Side-chain replacements in a nanobody against an Acinetobacter phage tail assembly protein

The starting design is a nanobody of 119 residues, set against the helices and neighbouring loops of a phage tail assembly protein from Acinetobacter. The target sequence may represent just one domain of that protein. The structures and effects described here are a model's predictions, unverified by experiment.

Target sequence: MNAKTKEISLTQGFTRGELKITTITLQRPNTGHCRGLNLKDVLSFEINALAVLLPRITQPSMTSQDVYELELMDTLKIAEAITGFLENTESSPSV

Starting design: QVQLQESGGGLVQSGGSLRLSCAASRNTENMPFSGWYRQAPGNQRELVASILKNGISGYVDSVKGRFTISRDIAENTVYLQMNSLNPEDTAVYYCKGVLLEDLRLFSYWGKGTQVTVSS

Numbering runs sequentially along each chain and follows no antibody scheme. In CDR1, binder P32 lies against target S44 and F45, and F33 against target E80. From the framework, Y37 hydrogen-bonds to that same glutamate and L47 meets target M73. In CDR2, L52 covers target F45 and L76, while I56 rests on target L72.

CDR3 supplies the rest. Binder V98, L100 and L103 meet target T83, L43 and K40, respectively. Binder R104 through S107 lie along target loop residues E87 and N88, with a backbone hydrogen bond between binder L105 and target N88. Every replacement below is made in the binder, and each candidate is compared with the working design, meaning the best one so far.

We begin with F106Y, which our model suggests has little effect on recognition of the target. The CDR3 phenylalanine lies against target N88. Tyrosine keeps that contact and reaches target S91, while binder I56 picks up target I47. The ring is common to both residues, and the added hydroxyl appears to offer little. The working design stays as it is.

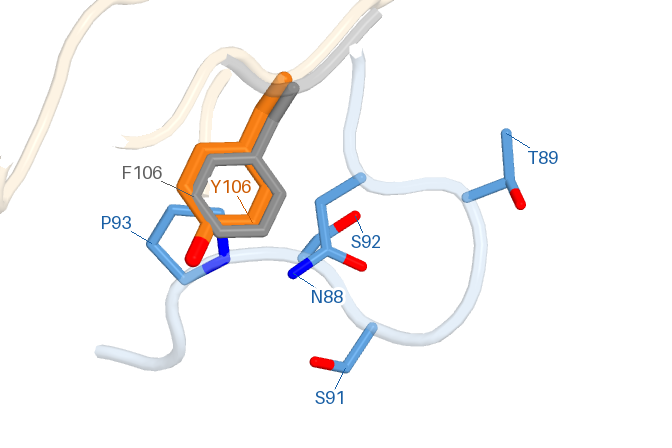
F106Y near target N88, T89, S91, S92 and P93, with the old side chain in gray, the new one in orange and the target's residues in blue. Only one of the repeated predictions is pictured each time, with dashes for its possible hydrogen bonds; the text counts only contacts that most of the models share.

The next candidate is P32Y/L103Y, a probable impairment, and a large one. Binder P32 ordinarily touches target S44 and F45, and L103 touches target K40. With two tyrosines the model cannot place the nanobody reliably, so there are no new contacts to read. A bulky ring may crowd either site, but we cannot tell which. The pair is dropped.

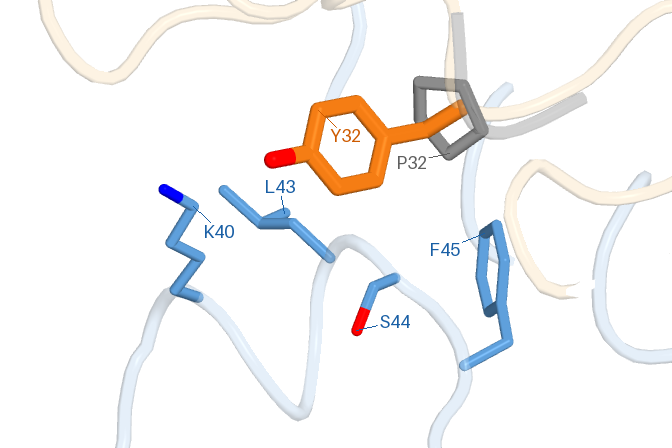
P32Y beside target K40, L43, S44 and F45.

With S50I, interaction with the target is expected to be favoured. The small, polar CDR2 serine only grazes target L76, whereas isoleucine sits firmly against it. Binder I56 now reaches that leucine too, binder F33 gains target F45, and binder K96 forms a salt bridge with target E87, though binder L105 loses its contact with E87. The likely lesson is that an exposed leucine is better covered by hydrocarbon than by a hydroxyl. S50I enters the working design.

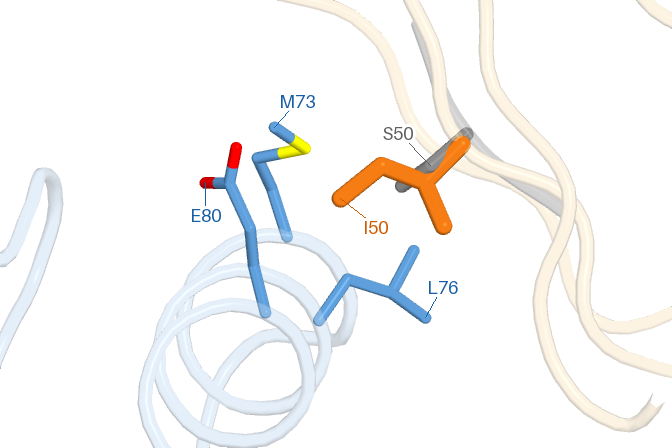
S50I beside target M73, L76 and E80.

For F106Y/Y108N, predicted affinity is roughly maintained. Binder position 106 still rests on target N88, and neither tyrosine nor asparagine at 108, also in CDR3, holds a steady contact. With so little changing at the interface, a level result is unsurprising. Neither replacement is kept.

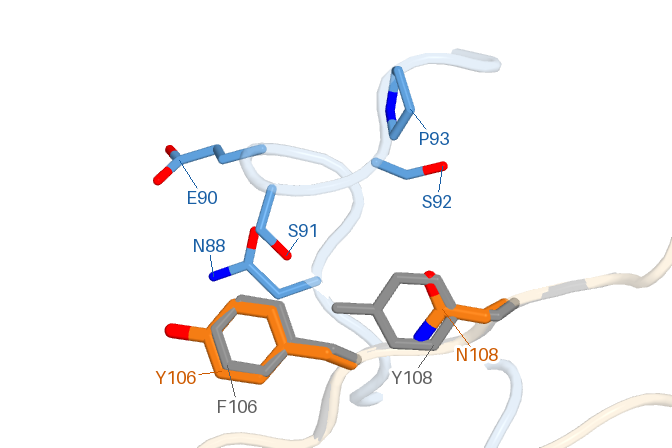
F106Y/Y108N with target N88, E90, S91, S92 and P93.

Following G58S/E101S, the modelled complex shows greatly impaired binding. In CDR2, G58 lies just within reach of target M73 and L76. Serine presses against target L72 and M73 and hydrogen-bonds to the M73 backbone. Position 101 in CDR3 has no steady partner before or after.

Elsewhere, binder K96 gains a salt bridge with target E80 and binder L105 regains target E87. However, binder L52 loses target F45, I56 loses target L76, and K64 loses a salt bridge with target E71. Even a small side chain at 58 may push CDR2 off its hydrophobic patch, although a contribution from E101S cannot be excluded. Notice that a new hydrogen bond is no guarantee of improvement. The candidate is set aside.

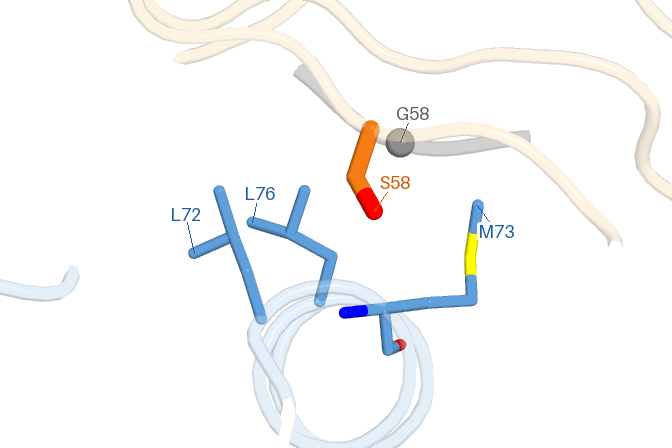
G58S beside target L72, M73 and L76.

Now take V98T/R104L, both in CDR3. In a word, the prediction is better. Threonine has nearly the shape of valine and keeps the contact with target T83. Arginine 104 gives up a hydrogen bond to target N88 and a salt bridge with target E90, and the leucine only brushes N88. Binder S107 gains a backbone hydrogen bond with target N88, and binder L47 gains target E80, while the links from binder F33 to target F45 and from binder K64 to target E71 disappear.

Exposed salt bridges are often worth little because water competes for both charges, and closer backbone pairing may outweigh the loss here. We cannot divide the credit between the replacements, and both join the working design.

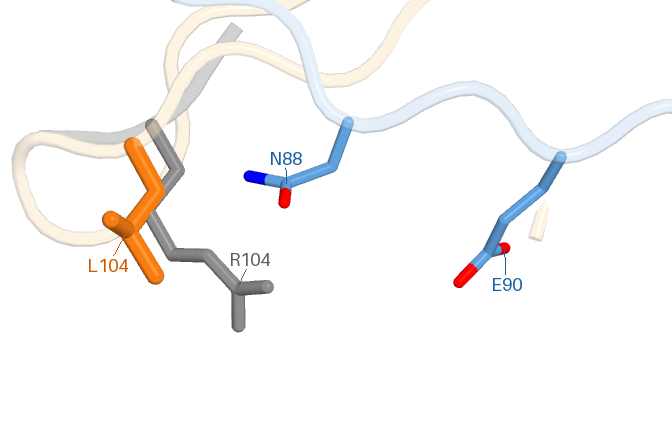
R104L beside target N88 and E90.

Our model suggests that L103K/Y108L severely hinders recognition of the target. Binder L103 rests against target K40, presumably along its hydrocarbon stem, whereas lysine contacts target L39 instead. Binder Y108, which in the working design now lies on target E90, becomes a leucine that scarcely reaches target S92. Binder R26 and F106 gain target V95 and P93, but binder L47 loses target E80. A positive charge next to target K40 is a plausible cost, as is the lost ring at 108. We keep neither change.

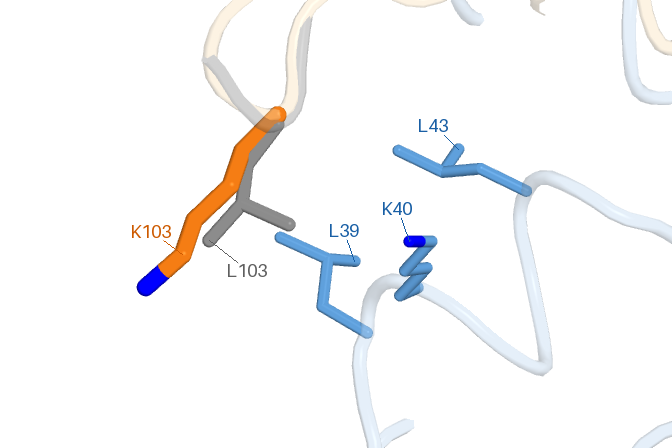
L103K beside target L39, K40 and L43.

L103E/L105R is a probable impairment of large size. Besides the contact between binder L103 and target K40, the working design has L105 against target L43, with its backbone hydrogen-bonded to target N88. With both leucines replaced, no dependable binding arrangement emerges. Glutamate could in principle pair with K40, but two charged residues probably serve this partly hydrophobic surface poorly. The leucines stay.

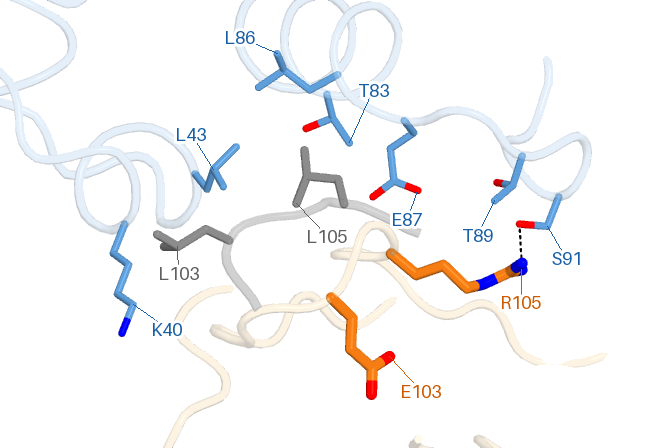
L103E/L105R with target K40, L43, T83, L86, E87, T89 and S91.

With L52N/F106Y, the interaction is predicted to be strongly disfavoured. Binder L52 spans target F45 and L76, but asparagine hardly meets L76 and leaves F45. Position 106 keeps target N88. The nanobody shifts, so that binder Y37 and L47 no longer lie against target E80 and I56 loses target L76. New contacts from binder F33, K96 and L103 to target F45, E80 and L43, respectively, do not compensate. Since F106Y has so far made little difference, suspicion falls on the polar amide placed between two hydrophobic residues. The working design is unchanged.

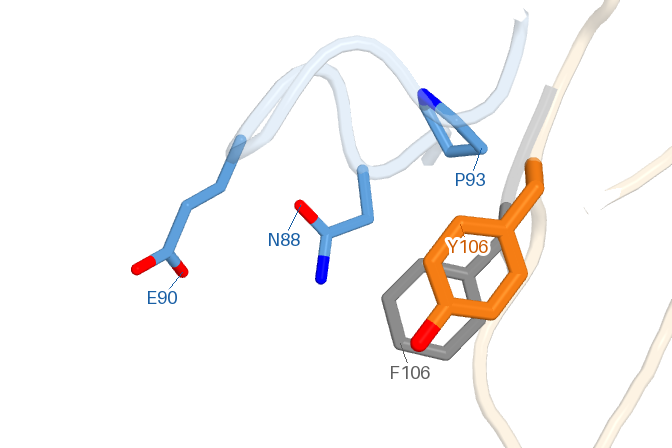
F106Y beside target N88, E90 and P93.

For I56W/S107R, computed affinity decreases. Binder I56 touches target L72 and L76, while tryptophan keeps L72 and trades L76 for target I47. Arginine at 107 still lies against target E87, but it lacks both the serine's hydrogen bond to E87 and its backbone bond with target N88. Binder T98 moves from target T83 to E87, which binder L105 also contacts. Either larger side chain could be disturbing a close fit, and the opposite charges of arginine and glutamate produce no salt bridge. The pair is discarded.

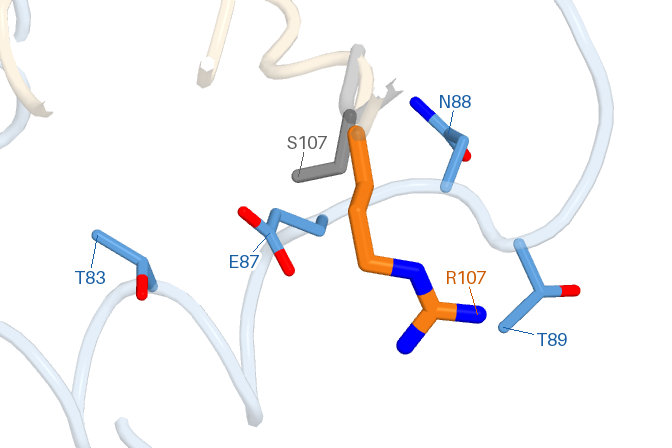
S107R beside target T83, E87, N88 and T89.

Following F106Y alone on the current working design, the complex shows essentially unchanged predicted binding. Either ring rests against target N88, and no other contact changes. This strengthens the inference that L52N causes the loss seen with L52N/F106Y. The replacement is not adopted here.

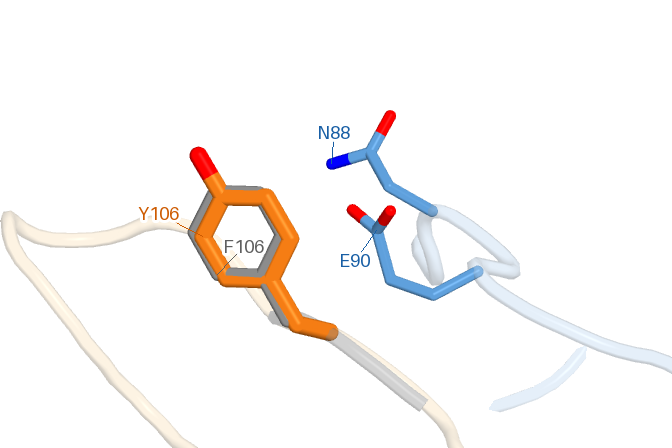
F106Y beside target N88 and E90.

For F33W/I50S, the one-word forecast is worse. Tryptophan in CDR1 keeps target E80 and adds target F45 and A79, and binder L47 gains target M73. Serine at 50 still touches target L76, but binder I56 loses it. Undoing the helpful S50I is a reasonable explanation, though the effect of tryptophan is not separately known. Broader contact at one position evidently need not improve the whole. We retain F33 and I50.

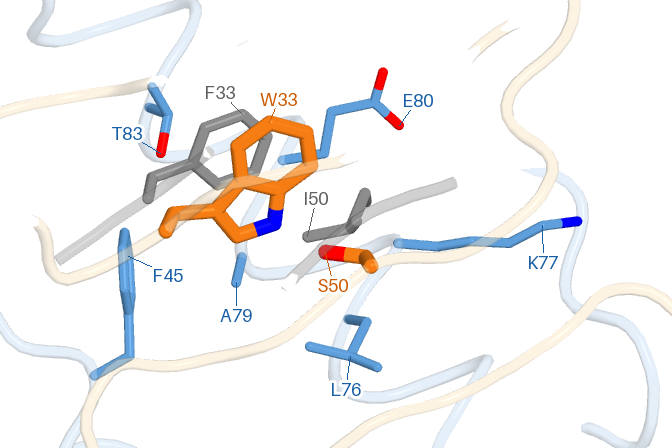
F33W/I50S with target F45, L76, K77, A79, E80 and T83.

Our model suggests that P32V/F106Y enhances recognition of the target. In the working design, binder P32 touches target F45. Valine touches target S44 instead, and position 106 stays on target N88. Because F106Y alone is neutral on this same background, P32V is the likely source of the gain, alone or in concert with the tyrosine. The exchange of contacts does not explain it, although removing proline may let CDR1 settle more comfortably. Both replacements are carried forward.

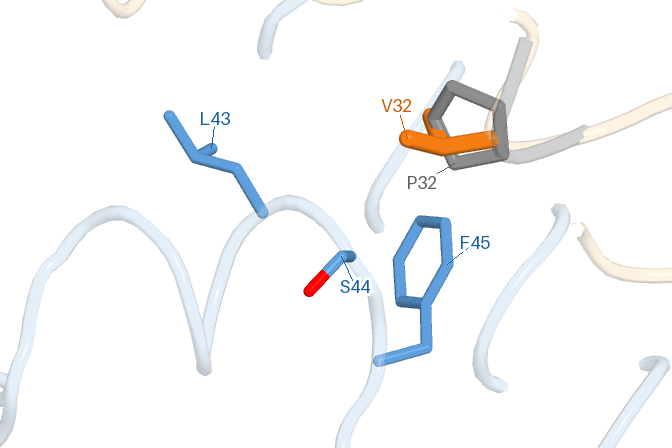
P32V beside target L43, S44 and F45.

G58L is a probable impairment, and a severe one. Where the glycine lightly touches target M73 and L76, leucine leaves the model unable to settle on a complex. Hydrophobic chemistry would seem to suit those neighbours, but taken with G58S/E101S, this result suggests that there is too little room for a side chain. Glycine remains.

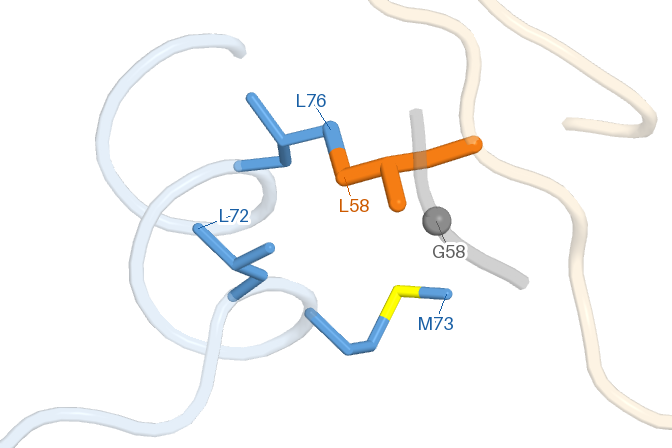
G58L beside target L72, M73 and L76.

With E29D/Y108N, the interaction is expected to be largely unaffected. Neither acid at CDR1 position 29 has a steady partner. Binder Y108 lies against target E90, while asparagine hydrogen-bonds to target E90 and S91. Binder Y106 gains target E90, and binder W109 meets target S91 and pairs with its backbone. These additions near the target's end bring no clear benefit, perhaps because that stretch is mobile and exposed to water. The candidate is not kept.

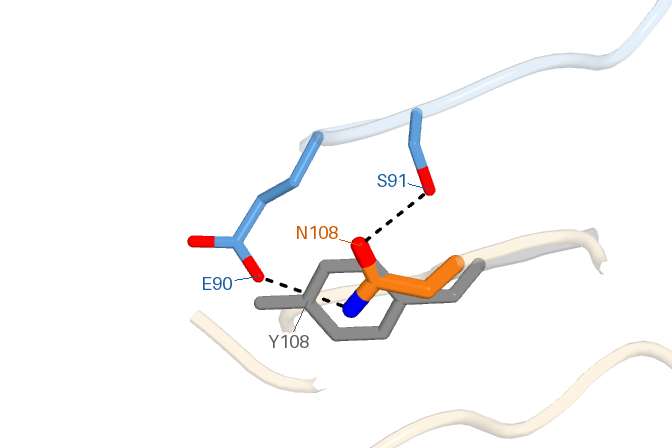
Y108N beside target E90 and S91.

For Y108N alone, predicted affinity is about the same. The tyrosine's contact with target E90 dwindles to a slight touch, and the hydrogen bonds seen with E29D/Y108N do not recur. Position 108 seems to contribute little either way, and the working design stands.

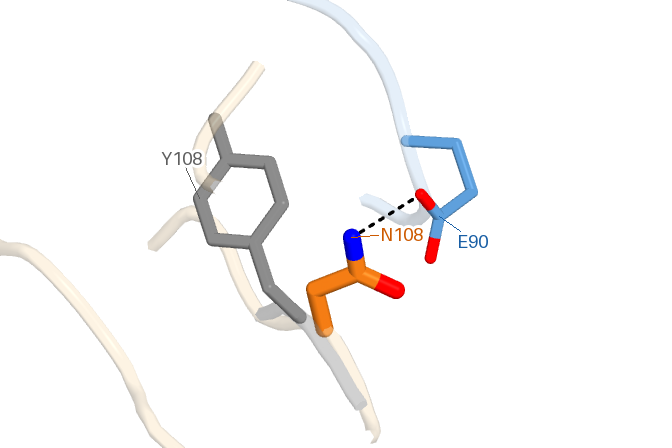
Y108N beside target E90.

The best design overall therefore carries P32V/S50I/V98T/R104L/F106Y. It is predicted to be far better than the starting design, and its interface is modelled with confidence.

Final design: QVQLQESGGGLVQSGGSLRLSCAASRNTENMVFSGWYRQAPGNQRELVAIILKNGISGYVDSVKGRFTISRDIAENTVYLQMNSLNPEDTAVYYCKGTLLEDLLLYSYWGKGTQVTVSS

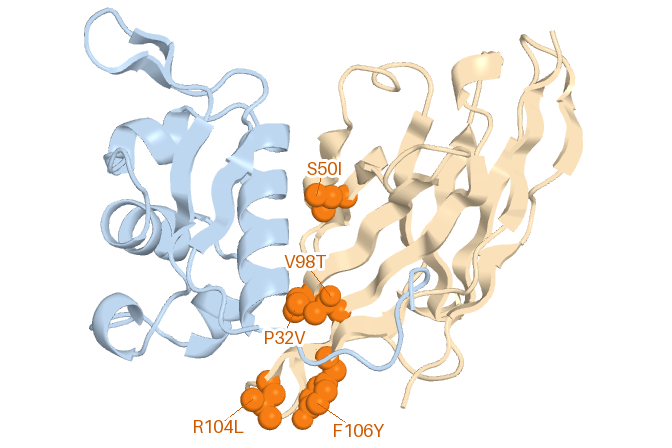
The whole final complex, with the target in pale blue, the binder in pale orange and the side chains that differ from the start as orange spheres.

What does this target want from a binder? The predictions favour medium-sized aliphatic side chains over target F45, L72 and L76, supplied by binder I50, L52 and I56, with glycine at 58 leaving room for a close approach. Target E80 is met by binder F33 and L47 and hydrogen-bonded by Y37, and valine at binder position 32 suits the edge near target S44.

In CDR3, the predictions favour keeping leucines at 100, 103 and 105 against target L39, K40, L43 and L86. Binder K96 and S107 provide polar partners for target E87, while the backbones of L105 and S107 pair with target N88. Threonine at 98 and leucine at 104 are favoured as a pair. Position 106 accepts phenylalanine or tyrosine, and 108 accepts tyrosine or asparagine.

The clearest things to avoid are added bulk at 58 and small or polar residues at 50 and 52. Charges at 103 and 105, and large side chains at 32, 56, 103 and 107, also fare poorly in the predictions, though each is seen only alongside another replacement. Throughout, the model favours snug hydrophobic cover and intact backbone pairing over extra contacts at the margins.